The target is a DUF4007 domain-containing protein from Alphaproteobacteria: MIAFREIDDADPALAFSPLVRGMEKTFAWIGENGGIPLTPSKAFKRLFVHWAAAAFDWPGHTEADLFAVNKVLNEPDFAPLMVLHDLMIAMKLGRHYKGEFRLTKTGQALVDHPGRIFGMVVPFFLFRINHASMSRFDDAPILGNWDLFLNVLNVETEDGATGAYLRRALFGEPETGPLPRYDEVMGQLYIQVLRPLCWAGILQQERGNPRYRFEDAVFMKTPLWRAALRLDTDRLVRGATRH

The starting design is a 63-residue minibinder: MNELIKAYDIAQIMLSILWEMIESGSDDDDSSGFTLEQIKEIVRGVQRFNNEVDRQIFKRARR

Predicted complex (target, then binder):
Amino acid sequence: MIAFREIDDADPALAFSPLVRGMEKTFAWIGENGGIPLTPSKAFKRLFVHWAAAAFDWPGHTEADLFAVNKVLNEPDFAPLMVLHDLMIAMKLGRHYKGEFRLTKTGQALVDHPGRIFGMVVPFFLFRINHASMSRFDDAPILGNWDLFLNVLNVETEDGATGAYLRRALFGEPETGPLPRYDEVMGQLYIQVLRPLCWAGILQQERGNPRYRFEDAVFMKTPLWRAALRLDTDRLVRGATRH
Amino acid sequence: MNELIKAYDIAQIMLSILWEMIESGSDDDDSSGFTLEQIKEIVRGVQRFNNEVDRQIFKRARR
């Protein structure tokens, strides 16, 4: 069972969410400038992309990270921004109008309300977006899978856990074969479960910027975990640590 | 979809290796393969591929 708690706009735990911060910064830009200029291909123009690279301070996609290999950034060089752009359109918080990205009335209602942003956007991002598909099949089992993922992670990340450990805890040992091969399930776990939780701010990677080495990265719960989630395994974590 | 995730994961391994070469700062390295700028160019290309995979995963996951 997954239940999201309401989070007050003033709750300091919200500072742990890259998604909320990115949306707030985007709303601030639009408030100051009216809209975000678009390229002919409907990407955000470079002026905004460069500003966002600094303003979002997104873990693993900081200004320093992005400019370490890029002299100039376009939107496709900044994956969280691409996803945020598509997410706002999918949720009808913004729309393209006459060469600009502008807020809808629904989007405008979220300005300066980071708790409401979290409560609306994060459940959609996690549960309406099928990050966790391990098969070619569709949708309803994915929501059930989130129950499993969050309840296992609630226990297993209490003291921090590596990606490799979590892979074993959730899926068992990697298969071995006659040829050397990479672990597909580890990659799927990262891109479809662990990273979405980190982008929501419910988890964080303790190694800062592990540069694509998430097997050895340590994942830990943030203050948003307890502020945002009510899980069946909560009794196993709180009671056990007191003794 | 699984094929795109496989390609993404392989590219992540490549990026990890290439980043180690960049962080070593071996612009003057006599490894005789690539200059630091050439390595950065390869990283940019692989990153752009992975970012497009991210977008495709997101778009398909909406269904």
């Amino acid at each position: 069972m997954i239940a999201f708690r309401e989070i007050d706009d003033a709750d300091p735990a919200l500072a742990f969410s890259p998604l909320v911060r990115g949306m707030e910064k985007t709303f601030a830009w639009i408030g100051e400038n009216g809209g975000i200029p678009l390229t002919p291909s409907k990407a955000f123009k470079r002026l905004f992309v460069h500003w966002a690279a600094a303003a979002f301070d997104w873990p693993g996609h900081t200004e320093a990270d992005l400019f370490a290999v890029n002299k100039v950034l376009n939107e496709p060089d900044f994956a969280p921004l691409m996803v945020l752009h598509d997410l706002m359109i999918a949720m009808k918080l913004g729309r393209h109008y006459k060469g600009e990205f502008r807020l809808t009335k629904t989007g405008q209602a979220l300005v300066d309300h980071p708790g409401r942003i979290f409560g609306m956007v994060v459940p959609f991002f996690l549960f309406r977006i099928n990050h966790a598909s391990m098969s070619r099949f569709d949708d309803a089992p994915i929501l059930g899978n989130w129950d499993l993922f969050l309840n296992v992670l609630n226990v297993e990340t209490e003291d921090g856990a590596t990606g490799a450990y979590l892979r074993r805890a959730l899926f068992g040992e990697p298969e071995t074969g006659p040829l050397p091969r990479y672990d597909e399930v580890m990659g799927q776990l990262y891109i479809q479960v662990l990273r979405p939780l980190c982008w929501a701010g419910i988890l964080q990677q303790e190694r800062g910027n592990p540069r694509y080495r998430f097997e050895d990265a340590v994942f830990m719960k943030t203050p948003l975990w307890r502020a945002a989630l009510r899980l069946d395994t909560d009794r196993l974590v709180r009671g056990a640590t007191r003794h | 979809m699984n094929e795109l995730i496989k390609a993404y994961d392989i590219a992540q391994i490549m990026l990890s290796i290439l980043w180690e070469m960049i962080e070593s700062g071996s612009d003057d390295d006599d490894s005789s393969g690539f200059t630091l700028e050439q390595i950065k160019e390869i990283v940019r290309g692989v990153q752009r591929f992975n970012n497009e995979v991210d977008r495709q995963i997101f778009k398909r996951a909406r269904r």

The site on the target combines nonpolar residues, including Val69, Val83, Phe125, Ile129 and Ile191, with charged ones such as Asp86, Arg181 and Arg213. Its loops also present the aromatic rings of Tyr182, Tyr212 and Phe214.

Nothing here comes from an experiment: structures and effects on binding are all computed. Each candidate alters the working design, the best binder so far, and replaces it only if predicted to improve on it.

## Candidate 1: E23L

Leucine replaces Glu23 in the binder's first helix. The starting design has no reliable placement on the target, so the glutamate's partners are unknown. Following E23L, the complex is predicted to be less stable. The placement remains uncertain, leaving no contacts to explain why.

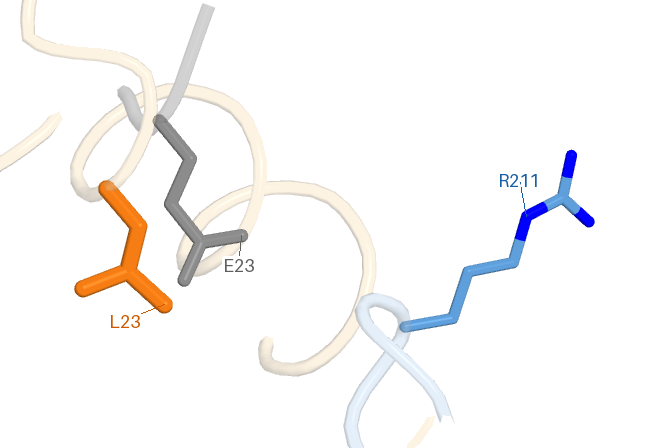
E23L near target Arg211, with the old side chain in gray, the new one in orange and target residues in blue. Only one of the repeated predictions is pictured each time, with dashes for its possible hydrogen bonds; some don't hold up in repeat predictions, and the text doesn't count them.

## Candidate 2: S16Y and K40Y

Tyrosines replace Ser16 in the first helix and Lys40 in the second, neither with known partners. The pair leaves the binder's modelled hold about as it was. There is still no trustworthy arrangement to interpret, and the starting design stays.

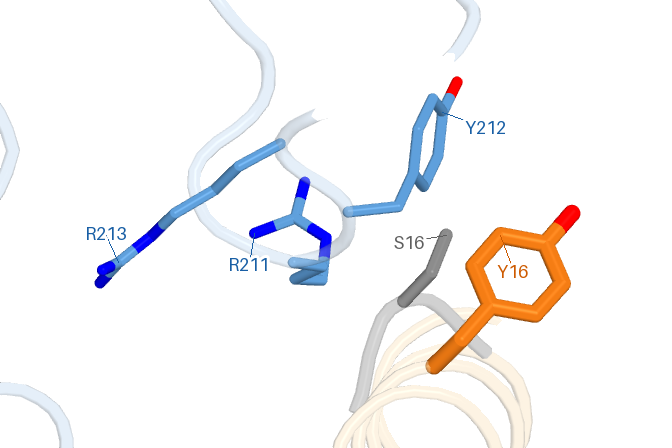
S16Y beside target Arg211, Tyr212 and Arg213.

## Candidate 3: D9Q

Asp9 in the first helix, also without assignable contacts, becomes glutamine. The D9Q variant is predicted to bind far better and becomes the working design. The binder now has a well-defined position, with Gln9 against target Tyr182 and Gly187 and hydrogen-bonded to the backbone of Asp183. A longer, neutral amide probably suits this spot because it reaches the backbone without bringing negative charge toward an acidic stretch.

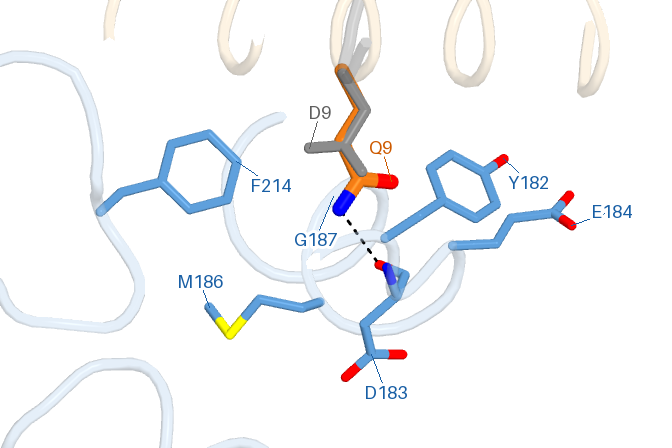
D9Q among target Tyr182, Asp183, Glu184 and Gly187.

## Candidate 4: S16E

Ser16, which rests against target Arg213, becomes glutamate. The prediction is a poorer binder than the working design. Glu16 forms salt bridges with target Arg181 and Arg213, so the contacts alone do not explain the loss. Stripping water from the carboxylate may cost more than the pairing returns.

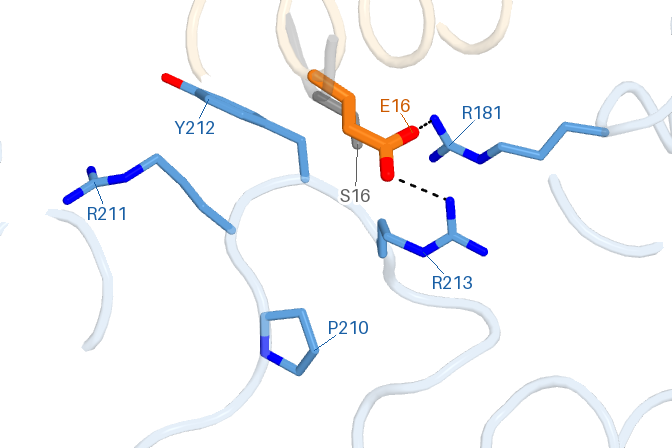
S16E with target Arg181, Tyr212 and Arg213.

## Candidate 5: N2R

Asn2, at the start of the first helix, hydrogen-bonds to target Gln188. With arginine installed, the binder is expected to be roughly equivalent, so Asn2 stays. Arg2 forms a salt bridge with target Glu184, while elsewhere the binder gains contact with Ile191, Arg213 and Phe214 and loses contacts with Tyr212. These shifts may cancel out.

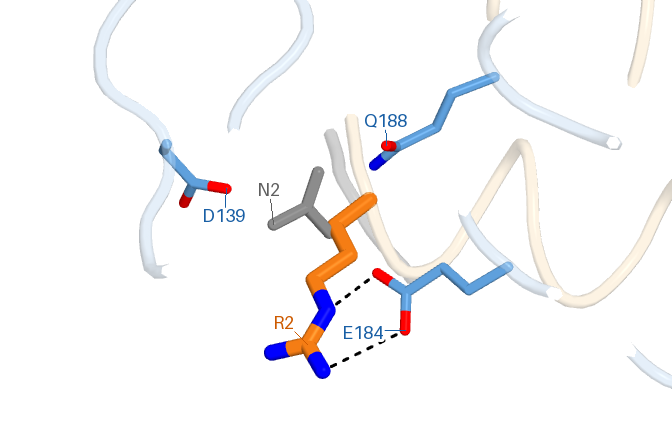
N2R near target Glu184 and Gln188.

## Candidate 6: Y8W and R44L

Tyr8, in the first helix, lies against target Tyr190 and Ile191 and hydrogen-bonds to Arg195. Arg44, in the second, touches target Val69 and Asn70 and hydrogen-bonds to the Val69 backbone. When Y8W and R44L are applied, predicted binding persists about unchanged, and neither is kept.

Trp8 trades the Arg195 bond for contact with target Phe214, while Leu44 retains only Asn70. Extra aromatic surface may offset the lost bonds, though the two effects cannot be separated.

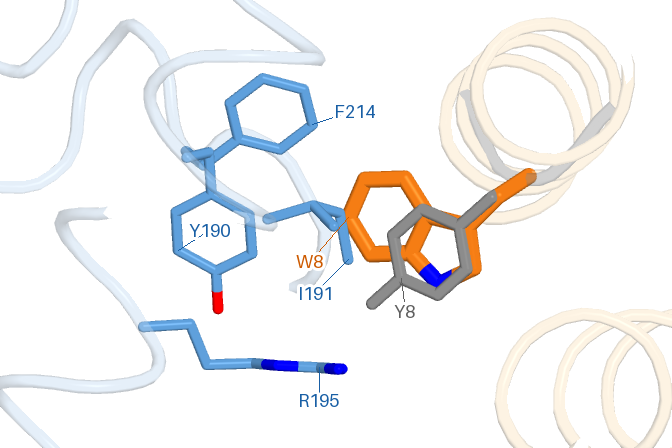
Y8W beside target Tyr190, Ile191, Arg195 and Phe214.

## Candidate 7: W19Y

Trp19, in the first helix, sits against target Val69, Arg211 and Tyr212, with a hydrogen bond to the last. Following W19Y, the modelled complex is less stable. Tyr19 keeps those neighbours without the bond, and binder Lys40 loses touch with Val69. The smaller ring probably fills the space between the target's loops less well.

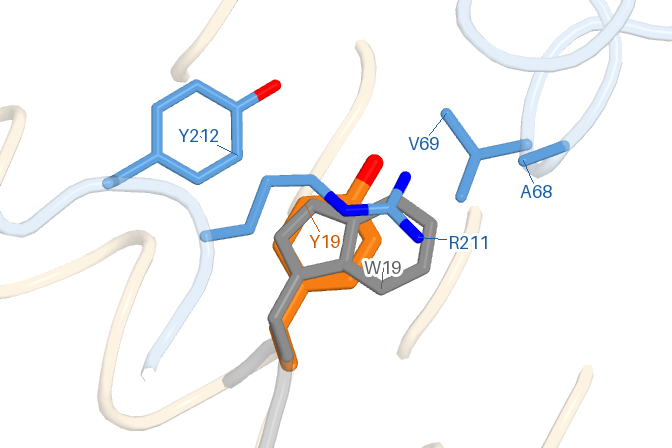
W19Y among target Ala68, Val69, Arg211 and Tyr212.

## Candidate 8: I5V and R62K

Ile5, in the first helix, touches target Gln188 and Gln192, while Arg62, at the end of the second, meets target Ala90 and Ile129. Together, I5V and R62K leave the predicted hold looser. Val5 no longer reaches Gln192, Lys62 no longer reaches Ile129, and binder Asn2 loses its hydrogen bond. Either smaller side chain could be responsible.

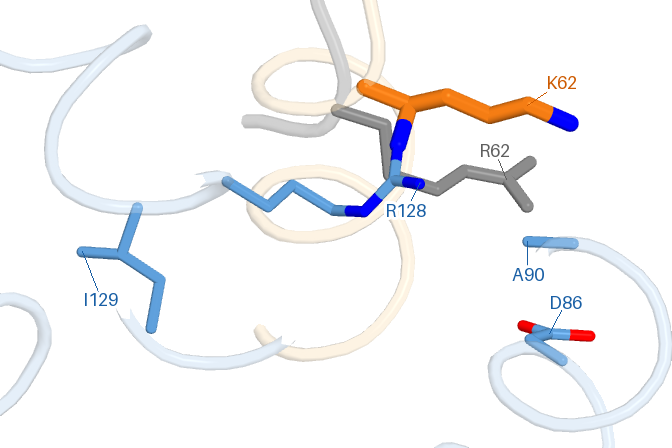
R62K near target Asp86, Ala90 and Ile129.

## Candidate 9: I5H and W19D

Histidine replaces Ile5, next to target Gln188 and Gln192, and aspartate replaces Trp19, next to target Val69, Arg211 and Tyr212. This variant is computed to bind far worse, and it can no longer be placed with confidence. Exchanging a broad ring for a small charged group is a plausible cause, but His5 may contribute.

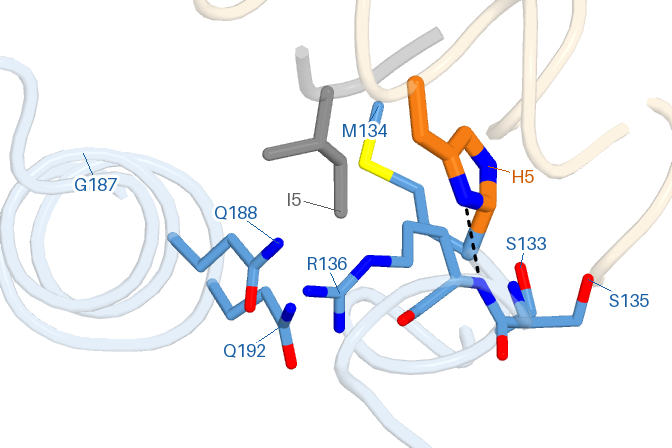
I5H with target Gly187, Gln188 and Gln192.

## Candidate 10: A61Y

Ala61, late in the second helix, nestles against target Ile129 and Asn130. Tyrosine here is predicted to make a poorer binder than the working design. Tyr61 touches target Arg128 and gives up both original partners, which suggests that the ring is too bulky for the space the methyl group occupies.

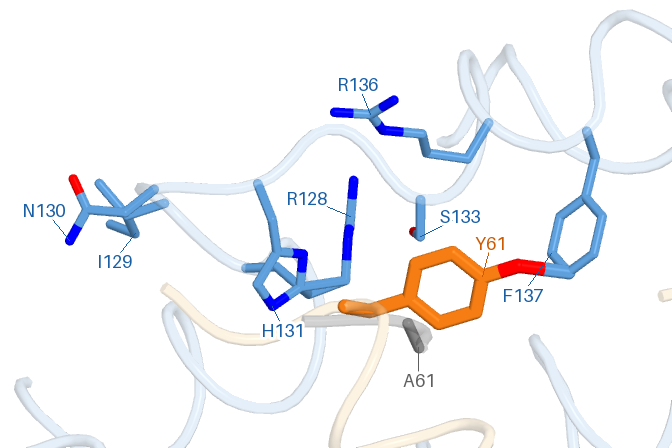
A61Y beside target Arg128, Ile129 and Asn130.

## Candidate 11: K59R

Lys59, in the second helix, only grazes target Asp86. With K59R installed, the binder is expected to prove superior, and the change joins D9Q in the working design. Arg59 forms a salt bridge with Asp86, and binder Gln9 gains contact with target Phe214. Since the charge is unchanged, the benefit probably comes from arginine's longer reach and its flat guanidinium group, which pairs well with a carboxylate.

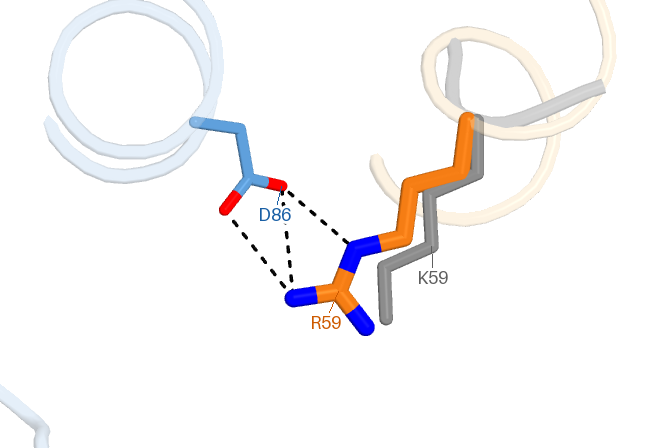
K59R with target Asp86.

## Candidate 12: Y8V and L15M

Tyr8 contacts target Tyr190, Ile191 and Arg195, and Leu15, further along the first helix, leans on target Tyr212. When Y8V and L15M are applied, modelled binding weakens sharply, and the binder's position becomes uncertain. Valine may be too short to stand in for a ring, given that tryptophan appears tolerated there, but Met15 cannot be ruled out.

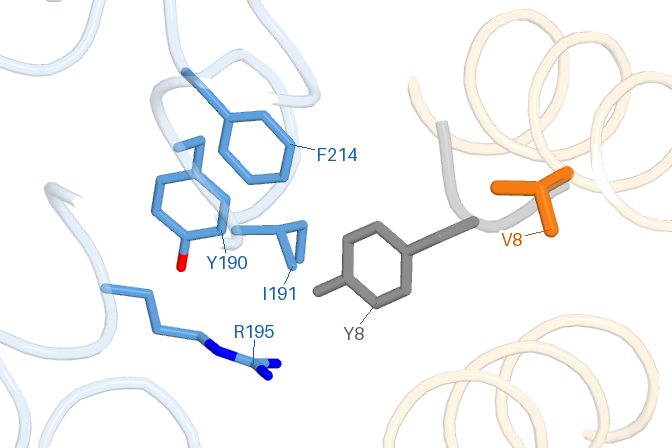
Y8V beside target Tyr190, Ile191, Arg195 and Phe214.

## Candidate 13: I13E

Ile13, in the first helix, lies against target Arg181 and Tyr182. Following I13E, the complex is predicted to be far less stable. Glu13 leaves both partners for a salt bridge with target Arg213 and sits close to the target's negatively charged Glu215. Lost nonpolar contact and charge repulsion probably outweigh the new pairing.

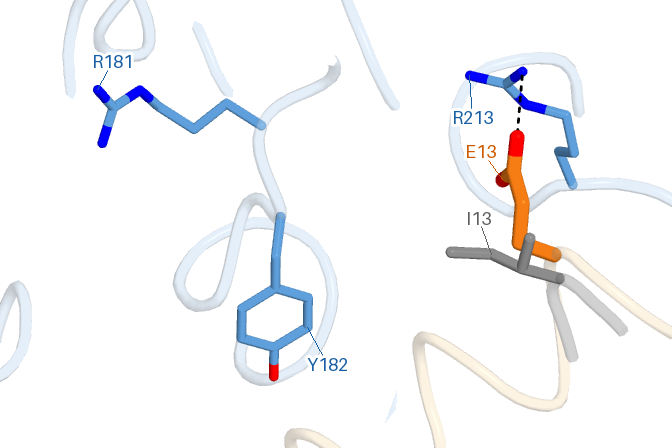
I13E among target Arg181, Tyr182 and Arg213.

## Candidate 14: R44Q and F58I

In the second helix, Arg44 engages target Val69 and Asn70, while Phe58 sits among target Val83, Asp86, Leu87, Phe125 and Ile129. R44Q and F58I leave the computed hold looser than that of the working design.

Gln44 hydrogen-bonds to Asn70 but loses Val69, Ile58 loses Leu87, and contacts shift along the first helix. Isoleucine may fill the largely hydrophobic pocket less fully than phenylalanine, although neither change is tested alone.

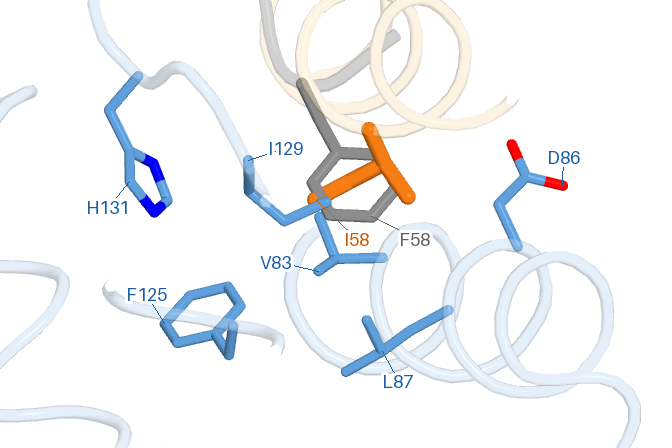
F58I among target Val83, Asp86, Leu87, Phe125 and Ile129.

## Candidate 15: W19Y

Tyrosine replaces Trp19 again, now in the design carrying Arg59, where the tryptophan touches target Ala68, Val69, Arg211 and Tyr212. The variant is predicted to bind far worse. Tyr19 misses Ala68, while binder Gln9 and Phe58 lose target Phe214 and Phe125, respectively. Here Trp19 has no hydrogen bond to give up, so ring size is the likelier explanation for both W19Y results.

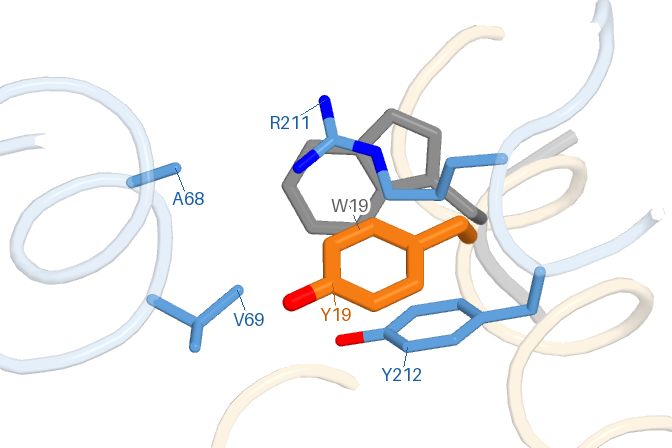
W19Y with target Ala68, Val69, Arg211 and Tyr212.

## Candidate 16: Y8F and R62L

Phenylalanine replaces Tyr8, which touches target Tyr190 and Ile191 and hydrogen-bonds to Arg195. Leucine replaces Arg62, which now meets only target Ala90. The prediction is a better binder, and both changes enter the working design.

Phe8 keeps the ring contacts without the hydrogen bond, suggesting that the hydroxyl is dispensable. Leu62 reaches target Ala90, Phe124 and Ile129, a nonpolar patch that plausibly prefers leucine to a charged side chain. The gain can be credited only to the pair.

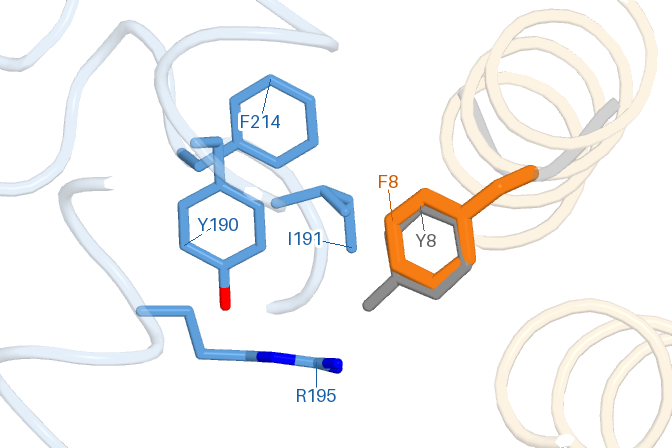
Y8F beside target Tyr190, Ile191, Arg195 and Phe214.

## Candidate 17: S16E

Ser16 now hydrogen-bonds to target Arg181 and touches Tyr212. When S16E is applied in this setting, binding is expected to weaken, so serine stays. Glu16 again forms salt bridges with target Arg181 and Arg213, but binder Ile13 loses target Tyr182, and binder Leu15 and Gln47 lose target Tyr212. As before, accommodating the larger, charged group seems to cost more than it returns.

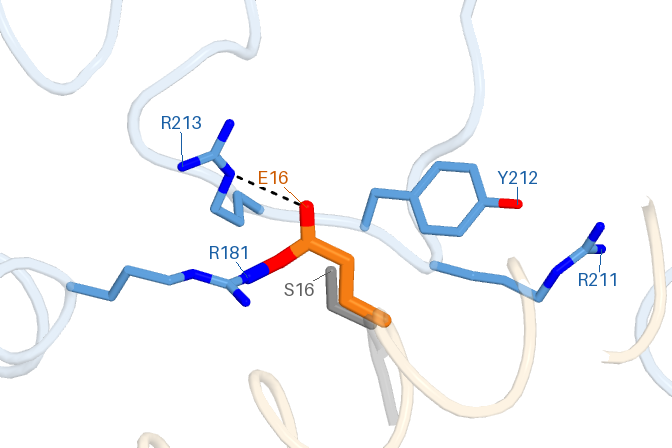
S16E among target Arg181, Arg211, Tyr212 and Arg213.

## The final design and what the target wants

The best design carries Y8F, D9Q, K59R and R62L, and is predicted to bind far better than the start, with a confidently modelled interface: MNELIKAFQIAQIMLSILWEMIESGSDDDDSSGFTLEQIKEIVRGVQRFNNEVDRQIFRRALR

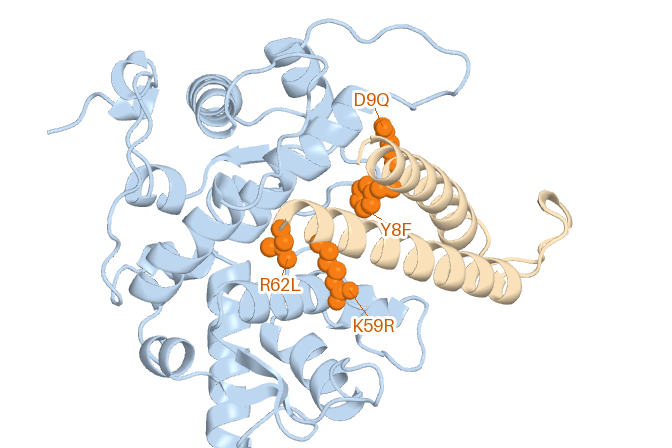
The final complex, with the target in pale blue, the binder in pale orange and the side chains changed by Y8F, D9Q, K59R and R62L as orange spheres.

On the binder's first helix, the predictions favor neutral glutamine at position 9, bonded to the backbone of target Asp183; this change brings the largest gain. They also favor nonpolar Ile13 against target Arg181 and Tyr182, and the broad ring of Trp19 between target Val69 and Tyr212. Paired changes suggest, less firmly, keeping Ile5 and an aromatic ring at position 8.

On the second helix, the predictions favor Arg59 opposite target Asp86 and a small residue at position 61. Hydrophobic Phe58 and Leu62 cover the patch around target Ile129, though the evidence for both comes from paired changes. Binder Arg48, Asp54 and Arg55 add modelled salt bridges to target Asp77, Arg195 and Asp86, respectively, but are never varied.

The predictions disfavor aspartate at binder position 9, glutamate at 13 or 16, a smaller side chain at 19 and a bulky ring at 61. Near target Arg181 and Arg213, they favor preserving the existing fit over adding an acidic partner, even when a salt bridge can form.